Binder design against a polyketide synthase subunit, worked variant by variant

The target is a polyketide synthase subunit from Burkholderia gladioli (the sequence may be a single domain of it).

Target sequence: MMQTTLAAVQPDTEKALEIQNWMIAYLVKQSGIDYAEINLDKEFIDYGFDSAAALRMVGDLEDYLERKLSPSLPYEYPTVAQLSRALAVGR

Starting binder, a nanobody, with residues numbered sequentially along the chain: DVQLVESGGGLVNPGGSLRLSCAASGRTSIILLMGWFRQAPGKEREFVVAILGDVPINDAVSLEGRFTISRDNAKNTVYLQINSLRPEDTAVYYCASQIGGYYSTRVDASNVDYWGQGTLVTVSS

The two are predicted to dock like this:
């Protein structure tokens, strides 16, 4: 994904943005990531996530979205941008 | 669209306190950050503090402990508590919001998507 001006490229849906924002807040609050280090295209492994951290995040996402999720999702969609978009369309 | 409405500015004595409020309306579910900037006469608009969810994102101004951001649990309102006011705190204070969807997460004026109209704080000398 590339940096865009407002609405210059297909913007995320409102649902994808809501999930994306939740995930950014999650990384900052729960995983202790400095907000300045957040990047929508940075892979979870590059934040230092191991399998336990990824599984915890999936569980917390299930609670937030109130639906069951595959634990493989952070590996299929390894960035905030990719995962939020996938979740927004029902994955 | 997001609309931001500030309130709480006014004239205060040195050493006093003031609480600014900012109510957001419209498409508030896509707001990533809400926060405060200020602009003193003859100076650039400068970041004061923001809040991400319930986590404050601080800057050098807020590091003195005099500026505290908080939000309402029902949540489209953030507050700026300003304590121990000094004449150099005289400025127009702007509520600001940033929506998600950007690849950069810097908190500066160039990344603000919506501004309030500003509320004037005057600290008498």

The structures and the binding outcomes below were all computed, not measured, so experiments might show something different.

1. The first variant carried a single change in CDR2, I57→T. With I57→T, the affinity of the binder for the target was predicted to fall. In the template, the binder's I57 lay against the target's Y35, an aromatic residue. T57 kept no lasting contact with the target, and T105 in CDR3 also lost its packing against the target's I38. Threonine is smaller and more polar than isoleucine, which probably left less nonpolar surface to cover Y35. The template kept I57.

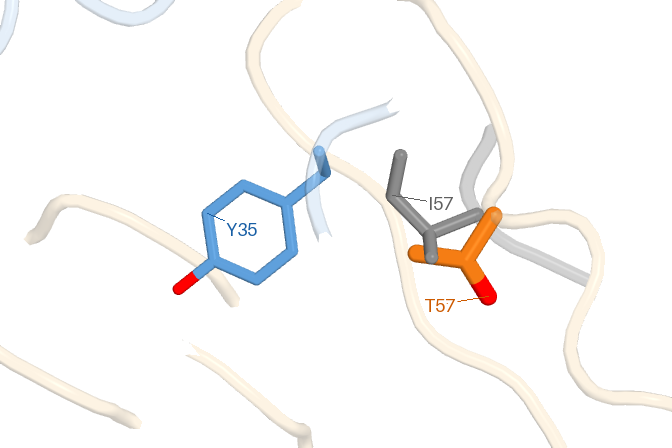
Close-up of I57→T beside the target's Y35, with the old side chain in gray, the new one in orange and the target in blue. The close-ups each come from a single predicted structure, whose polar contacts are dashed; some don't hold up in repeat predictions, and the text doesn't count them.

2. The next variant combined I31→V in CDR1 with G100→D, G101→I and S104→A in CDR3. Its grip on the target was predicted to be much looser than before. In the template, the backbone of G101 made an H-bond to the target's Q20, while I31 and G100 made only light contact, I31 with N21 and G100 with L17, Q20 and N21. S104 made no lasting contact. The model could not place this variant reliably, so there were no new contacts to compare. With four changes made together, the loss cannot be assigned to any one of them, and the template stayed as it was.

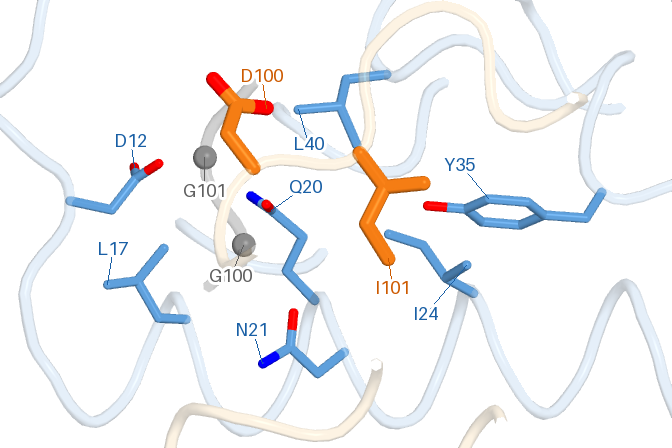
Close-up of G101→I and G100→D, with the variant laid onto the template's pose near the target's L17, Q20, N21 and I24.

3. Here I30→L and L32→F in CDR1 were joined by I57→V in CDR2 and Y103→F in CDR3. Together, the changes were predicted to hurt binding badly. Before them, I30 packed against the target's E14 and L17 and made a backbone H-bond to N21; L32 covered N21 and I24; I57 lay on Y35; and Y103 packed on L40 and D41. All four replacements were still largely nonpolar, yet no trustworthy pose emerged. The old contacts show only that every changed position had been in use, not which change did the damage. None was carried forward.

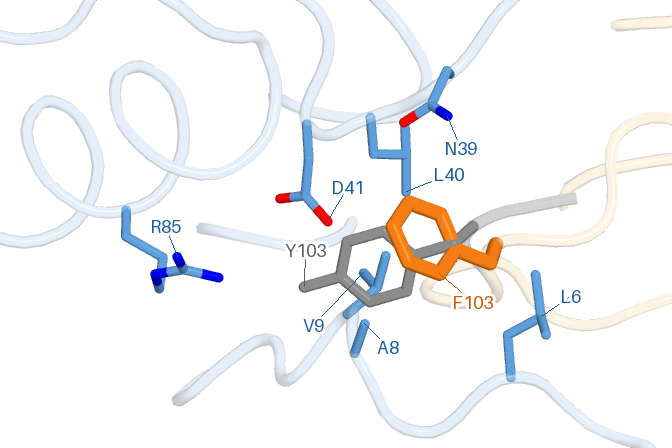
Close-up of Y103→F near the target's N39, L40 and D41.

4. A single change followed in CDR1, L32→M. Under L32→M, binding to the target was predicted to be far worse. The contacts do not explain so large a drop. M32 still packed on the target's N21 and I24, as L32 had, and it also reached Y35. The only recorded loss was elsewhere, where the binder's Y103 no longer packed on L40. Methionine is more flexible than leucine, which may have made the side chain less settled, but that is a tentative inference. L32 remained in the template.

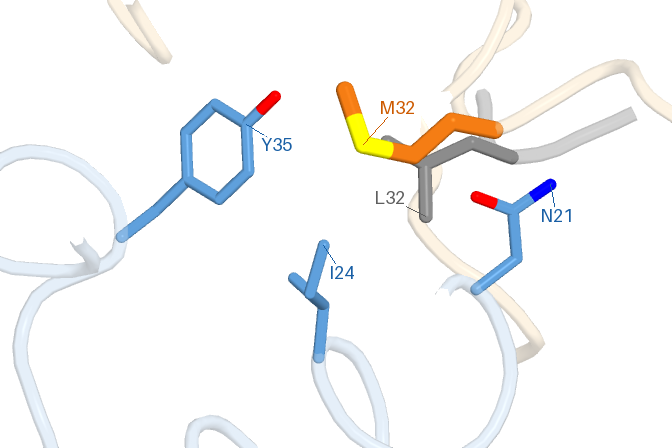
Close-up of L32→M beside the target's N21, I24 and Y35.

5. The same CDR1 position changed again, this time as L32→Y, together with T105→W in CDR3. With this pair, the affinity of the binder for the target was predicted to fall sharply. L32 had packed on the target's N21 and I24. T105 had packed on Y35 and I38, and its side chain had made H-bonds to the backbone of both. The variant had no dependable pose. Tryptophan lacks threonine's hydroxyl group, so those H-bonds were probably lost, but the two changes were never separated. The template was unchanged.

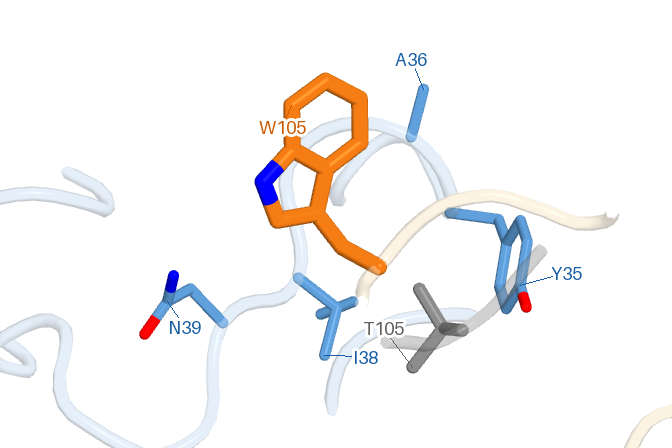
Close-up of T105→W near the target's Y35, A36, I38 and N39.

6. This variant carried S29→Y and L32→I in CDR1, I57→P in CDR2 and Y102→F in CDR3. Its predicted grip on the target was much looser than before. S29 had made an H-bond to the target's E18 and packed against it, L32 had covered N21 and I24, I57 had lain on Y35, and Y102 had only brushed L40. Again the model gave no pose worth reading. Proline restricts the backbone, so I57→P may have disturbed CDR2, but with four changes at once that is only a possibility. All four were set aside.

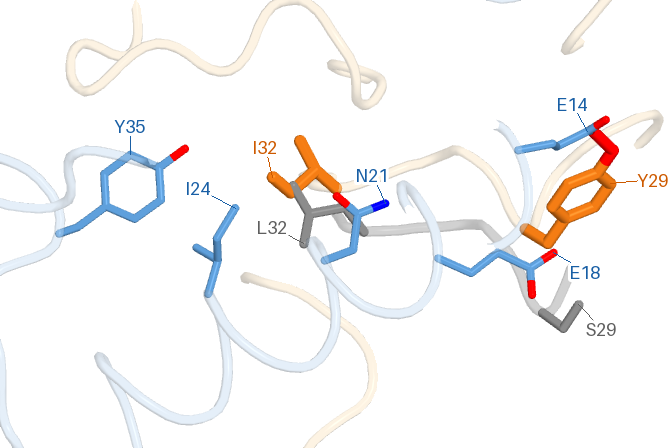
Close-up of S29→Y and L32→I near the target's E14, E18, N21 and I24.

7. One CDR3 residue changed here, G101→L. The G101→L change was predicted to help binding. G101 had offered only its backbone, in an H-bond to the target's Q20. That bond went, and L101 packed on I24, Y35 and L40 instead. There were other costs: Y103 lost its packing on L40 and D41, and T105 lost its H-bond to the backbone of Y35. The likely reason for the gain is that leucine supplied nonpolar surface where glycine has no side chain. L101 joined the template.

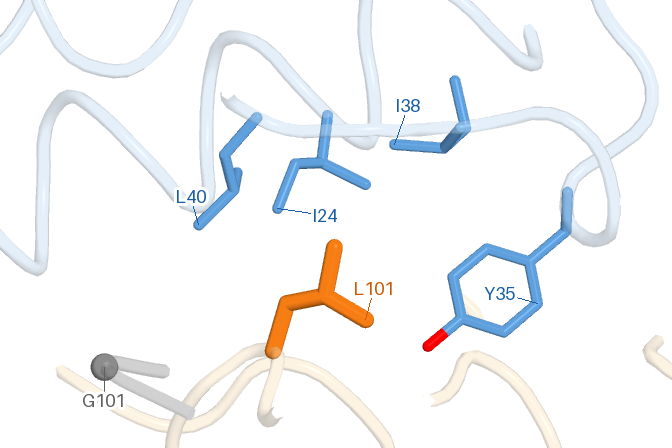
Close-up of G101→L, with the old binder laid onto the new pose, near the target's I24, Y35, I38 and L40.

8. Four changes came next: L32→Q in CDR1, L52→T and I57→F in CDR2, and L101→K in CDR3. Under this set, binding to the target was predicted to be far worse. L32 had packed on the target's N21 and I24; L52 on I24, A25, V28 and Y35; I57 on Y35; and L101 on I24, Y35 and L40. No reliable pose was found for the variant. Three leucines had given way to polar or charged side chains, which probably suit this largely nonpolar surface poorly, though their separate effects are unknown. The template kept all four original residues.

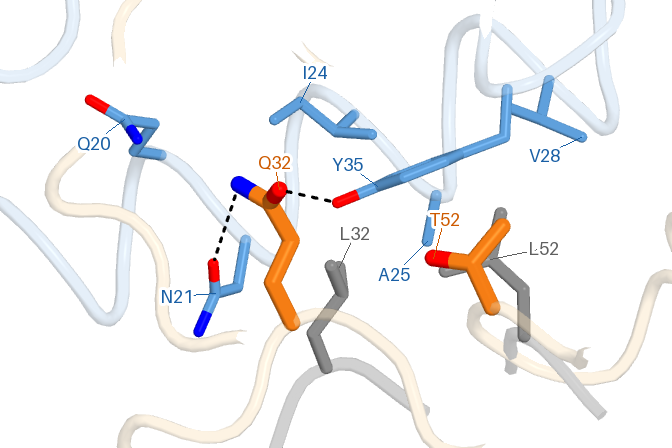
Close-up of L32→Q and L52→T near the target's N21, I24, A25, V28 and Y35.

9. This variant paired L32→E in CDR1 with D54→N in CDR2. With both in place, the affinity of the binder for the target was predicted to fall steeply. L32 had packed on the target's N21 and I24, while D54 had formed a salt bridge with K29. The new pose could not be trusted. Asparagine carries no charge and cannot keep the salt bridge, while glutamate puts a charge where a nonpolar side chain had been. Either could have contributed, and neither was tested alone. Both were dropped.

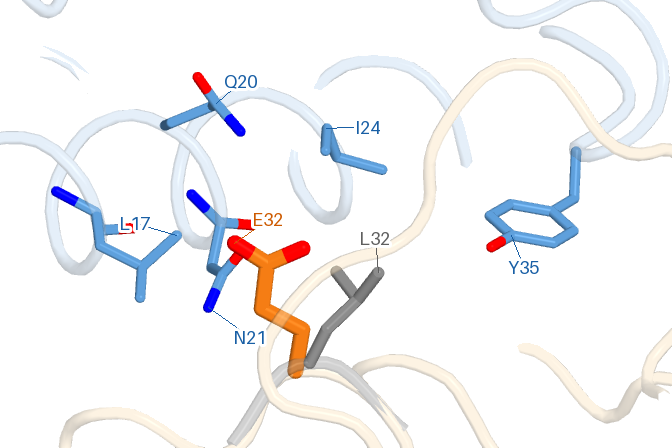
Close-up of L32→E, with the variant laid onto the template's pose, near the target's L17, Q20, N21 and I24.

10. All four changes here were in CDR3: G100→R, Y103→N, T105→R and V107→I. The variant's predicted grip on the target was tighter than before. G100 had made only light contact, whereas R100 packed on the target's L6 and made an H-bond to Q10. R105 still packed on Y35 and A36, and its side chain made an H-bond to the backbone of I38 in place of T105's to A36. N103, like Y103 before it, had no lasting contact, and I107 only grazed Y35. The pose shifted: Q98 gained an H-bond to Y35, and S29 lost its own to E18. Arginine's long, polar side chain may have helped, but the credit cannot be divided. All four changes entered the template.

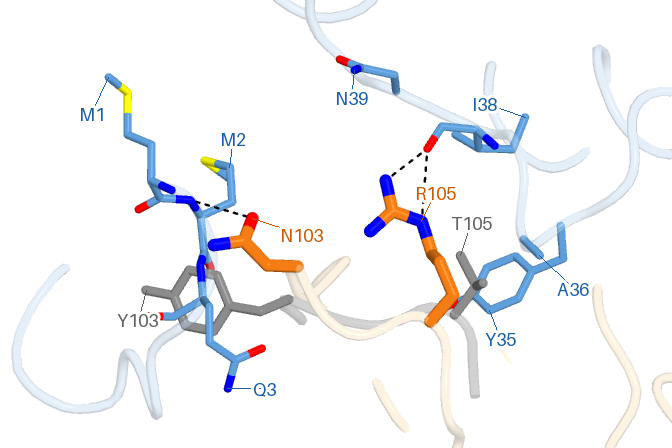
Close-up of T105→R and Y103→N near the target's Y35, A36, I38 and N39.

11. Two CDR3 changes followed, L101→G and N103→F. Together they were predicted to hurt binding severely. L101 had packed on the target's I24, Y35 and L40, while G101 only touched L40 lightly. F103 did pack on N39, where N103 had made no lasting contact. The pose shifted, and the backbone H-bond from I99 to N21 was lost, along with R105's contacts with A36 and the backbone of I38. Losing leucine's nonpolar side chain is a plausible cause, in keeping with the earlier single change at 101, but F103 may have played a part. L101 and N103 stayed.

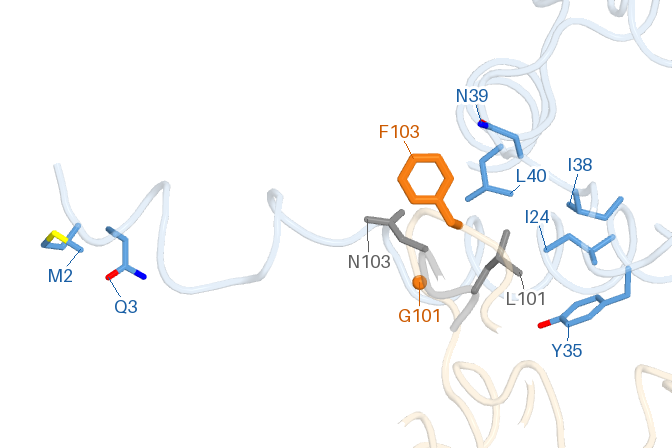
Close-up of N103→F and L101→G near the target's I24, Y35, N39 and L40.

12. This variant held R27→L and S29→E in CDR1 with L52→G and D54→N in CDR2. Under these changes, binding to the target was predicted to be far worse. R27 had formed a salt bridge with the target's E14, and D54 one with K29. S29 had packed on E18, and L52 on I24, A25, V28 and Y35. No convincing pose was found. Neither leucine nor asparagine can replace a charged partner, so the loss of both salt bridges probably mattered, although the other two changes may have too. The template was left alone.

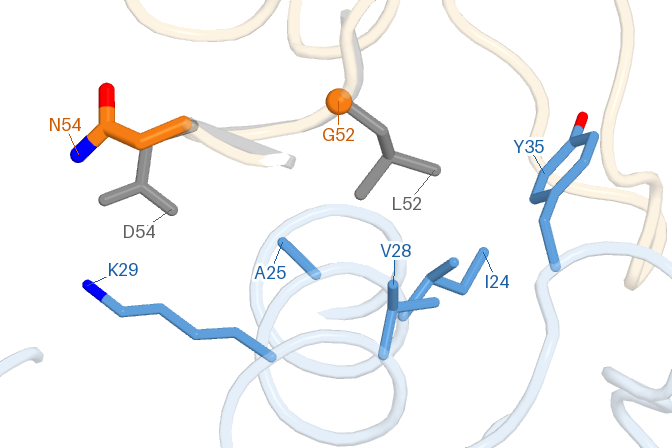
Close-up of L52→G and D54→N, with the variant laid onto the template's pose, near the target's I24, V28, K29 and Y35.

13. I57→L in CDR2 was combined with S104→G in CDR3. With the two together, the affinity of the binder for the target was predicted to rise. L57 packed on the target's Y35, just as I57 had. S104 had made no lasting contact, whereas G104 formed a backbone-to-backbone H-bond with I38. As the pose shifted, S29 regained its H-bond to E18, L101 added packing on I38, and N103 gained an H-bond to N39. R105 lost its packing on A36 and its H-bond to the backbone of I38. Glycine's flexibility may have helped the loop settle, but the two changes were not separated. Both were carried forward.

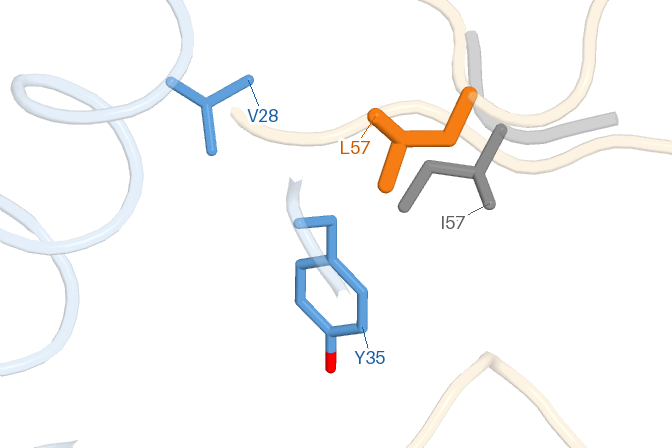
Close-up of I57→L beside the target's V28 and Y35.

14. The changes were L52→M in CDR2, and Q98→K, N103→T and N111→S in CDR3. The variant's predicted grip on the target was looser than before. M52 kept every packing contact of L52, and position 111 touched nothing before or after. Q98 had made an H-bond to the target's Y35, which K98 only brushed. N103 had packed on N39, with H-bonds to N39, D41 and the backbone of L40, and T103 kept no lasting contact. Threonine lacks asparagine's amide group, so this loss of polar contacts is a likely contributor. None of the four was kept.

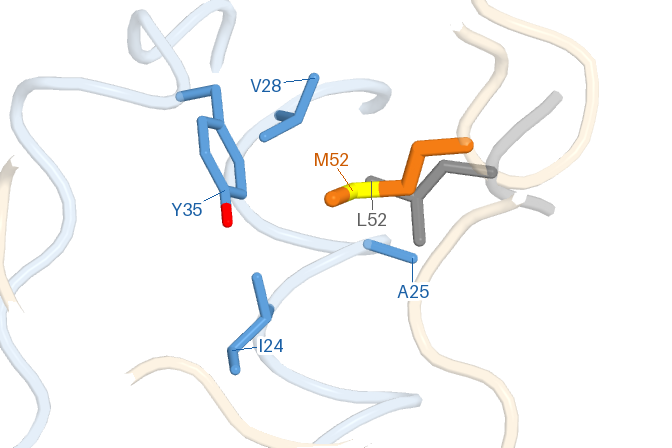
Close-up of L52→M near the target's I24, A25, V28 and Y35.

15. Four CDR3 changes were made together: R100→G, L101→Y, N103→F and R105→G. As a set, they were predicted to hurt binding. Y101 still packed on the target's Y35 and I38, and its side chain made H-bonds to the backbone of both, but the packing on I24 and L40 was gone. F103 held none of N103's contacts, and Q98 lost its H-bond to Y35 as the pose shifted. Position 100 had no lasting contact either way, and 105 touched Y35 and A36 only lightly before and after. Phenylalanine cannot make the side-chain H-bonds that asparagine did, which may account for part of the loss. The template did not change.

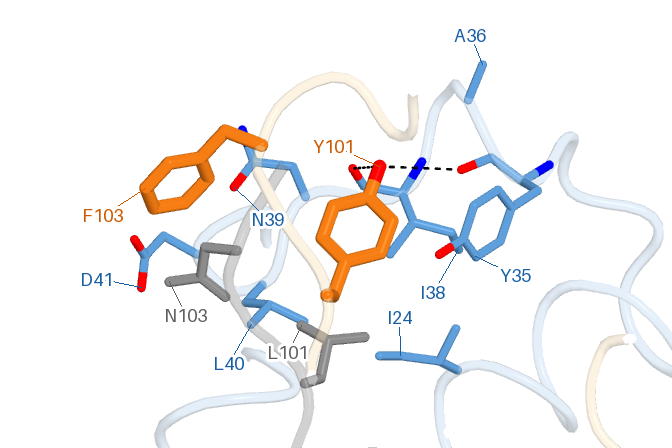
Close-up of L101→Y and N103→F near the target's I24, Y35, I38, N39 and L40.

16. CDR3 also held this set: R100→G, G104→S, R105→N and R106→A. Under it, binding to the target was predicted to be worse. N105 gained contacts, packing on the target's A36 and making side-chain H-bonds to the backbone of Y35, A36 and I38. Against that, S104 lost G104's backbone H-bond with I38, and N103 lost its packing on N39 and its H-bonds to N39 and the backbone of L40. A106 gave up a light touch on Y35 and A36, and G100 made only slight contacts. The new H-bonds apparently did not make up for those lost, though the changes cannot be ranked. The template again stood.

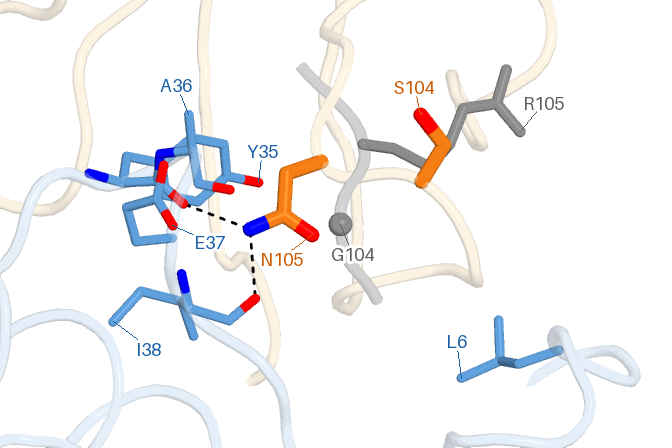
Close-up of R105→N and G104→S near the target's Y35, A36 and I38.

The best design overall was therefore the template set by the thirteenth variant, predicted to bind far better than the starting binder. It carries I57→L, G100→R, G101→L, Y103→N, S104→G, T105→R and V107→I.

Final binder sequence: DVQLVESGGGLVNPGGSLRLSCAASGRTSIILLMGWFRQAPGKEREFVVAILGDVPLNDAVSLEGRFTISRDNAKNTVYLQINSLRPEDTAVYYCASQIRLYNGRRIDASNVDYWGQGTLVTVSS

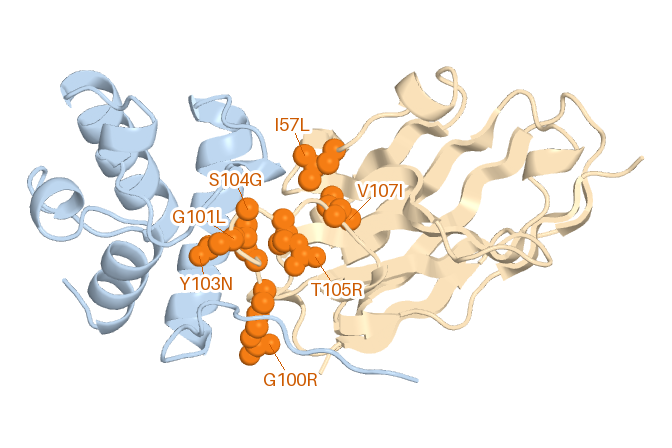
The whole final complex, with the target in pale blue, the binder in pale orange and the side chains that differ from the start as orange spheres.

What this target wants from a binder

The predictions favor a nonpolar center with polar and charged contacts around it. At 101, leucine is the best-supported choice: it helped as a single change, covering the target's I24, Y35 and L40, and every variant that replaced it did worse, though always alongside other changes. At 32, leucine is favored over every alternative tried. Even methionine, tested alone, was far worse, for reasons the contacts do not show. Position 52 also seems to want leucine against I24, A25, V28 and Y35, but its replacements were never tested alone. At 57, a nonpolar side chain should face Y35. Threonine alone weakened predicted binding, and leucine was accepted in a better pair.

Around that center, the predictions favor keeping R27 opposite the target's E14 and D54 opposite K29, since variants that removed these charges fared much worse, always in company. S29 suits E18, and the backbones of I30 and I99 both reach N21. In the final pose, N103 makes polar contacts with N39, L40 and D41, and G104 pairs with the backbone of I38. Changing either went with weaker predicted binding, again only in combination. The arginines at 100 and 105 arrived with a gain, but they make little contact in the final pose, so their value is less certain.

What to avoid, on these predictions, is polar or charged replacements for the central leucines, loss of the paired charges, and the assumption that a similar side chain, or one more H-bond, will be enough.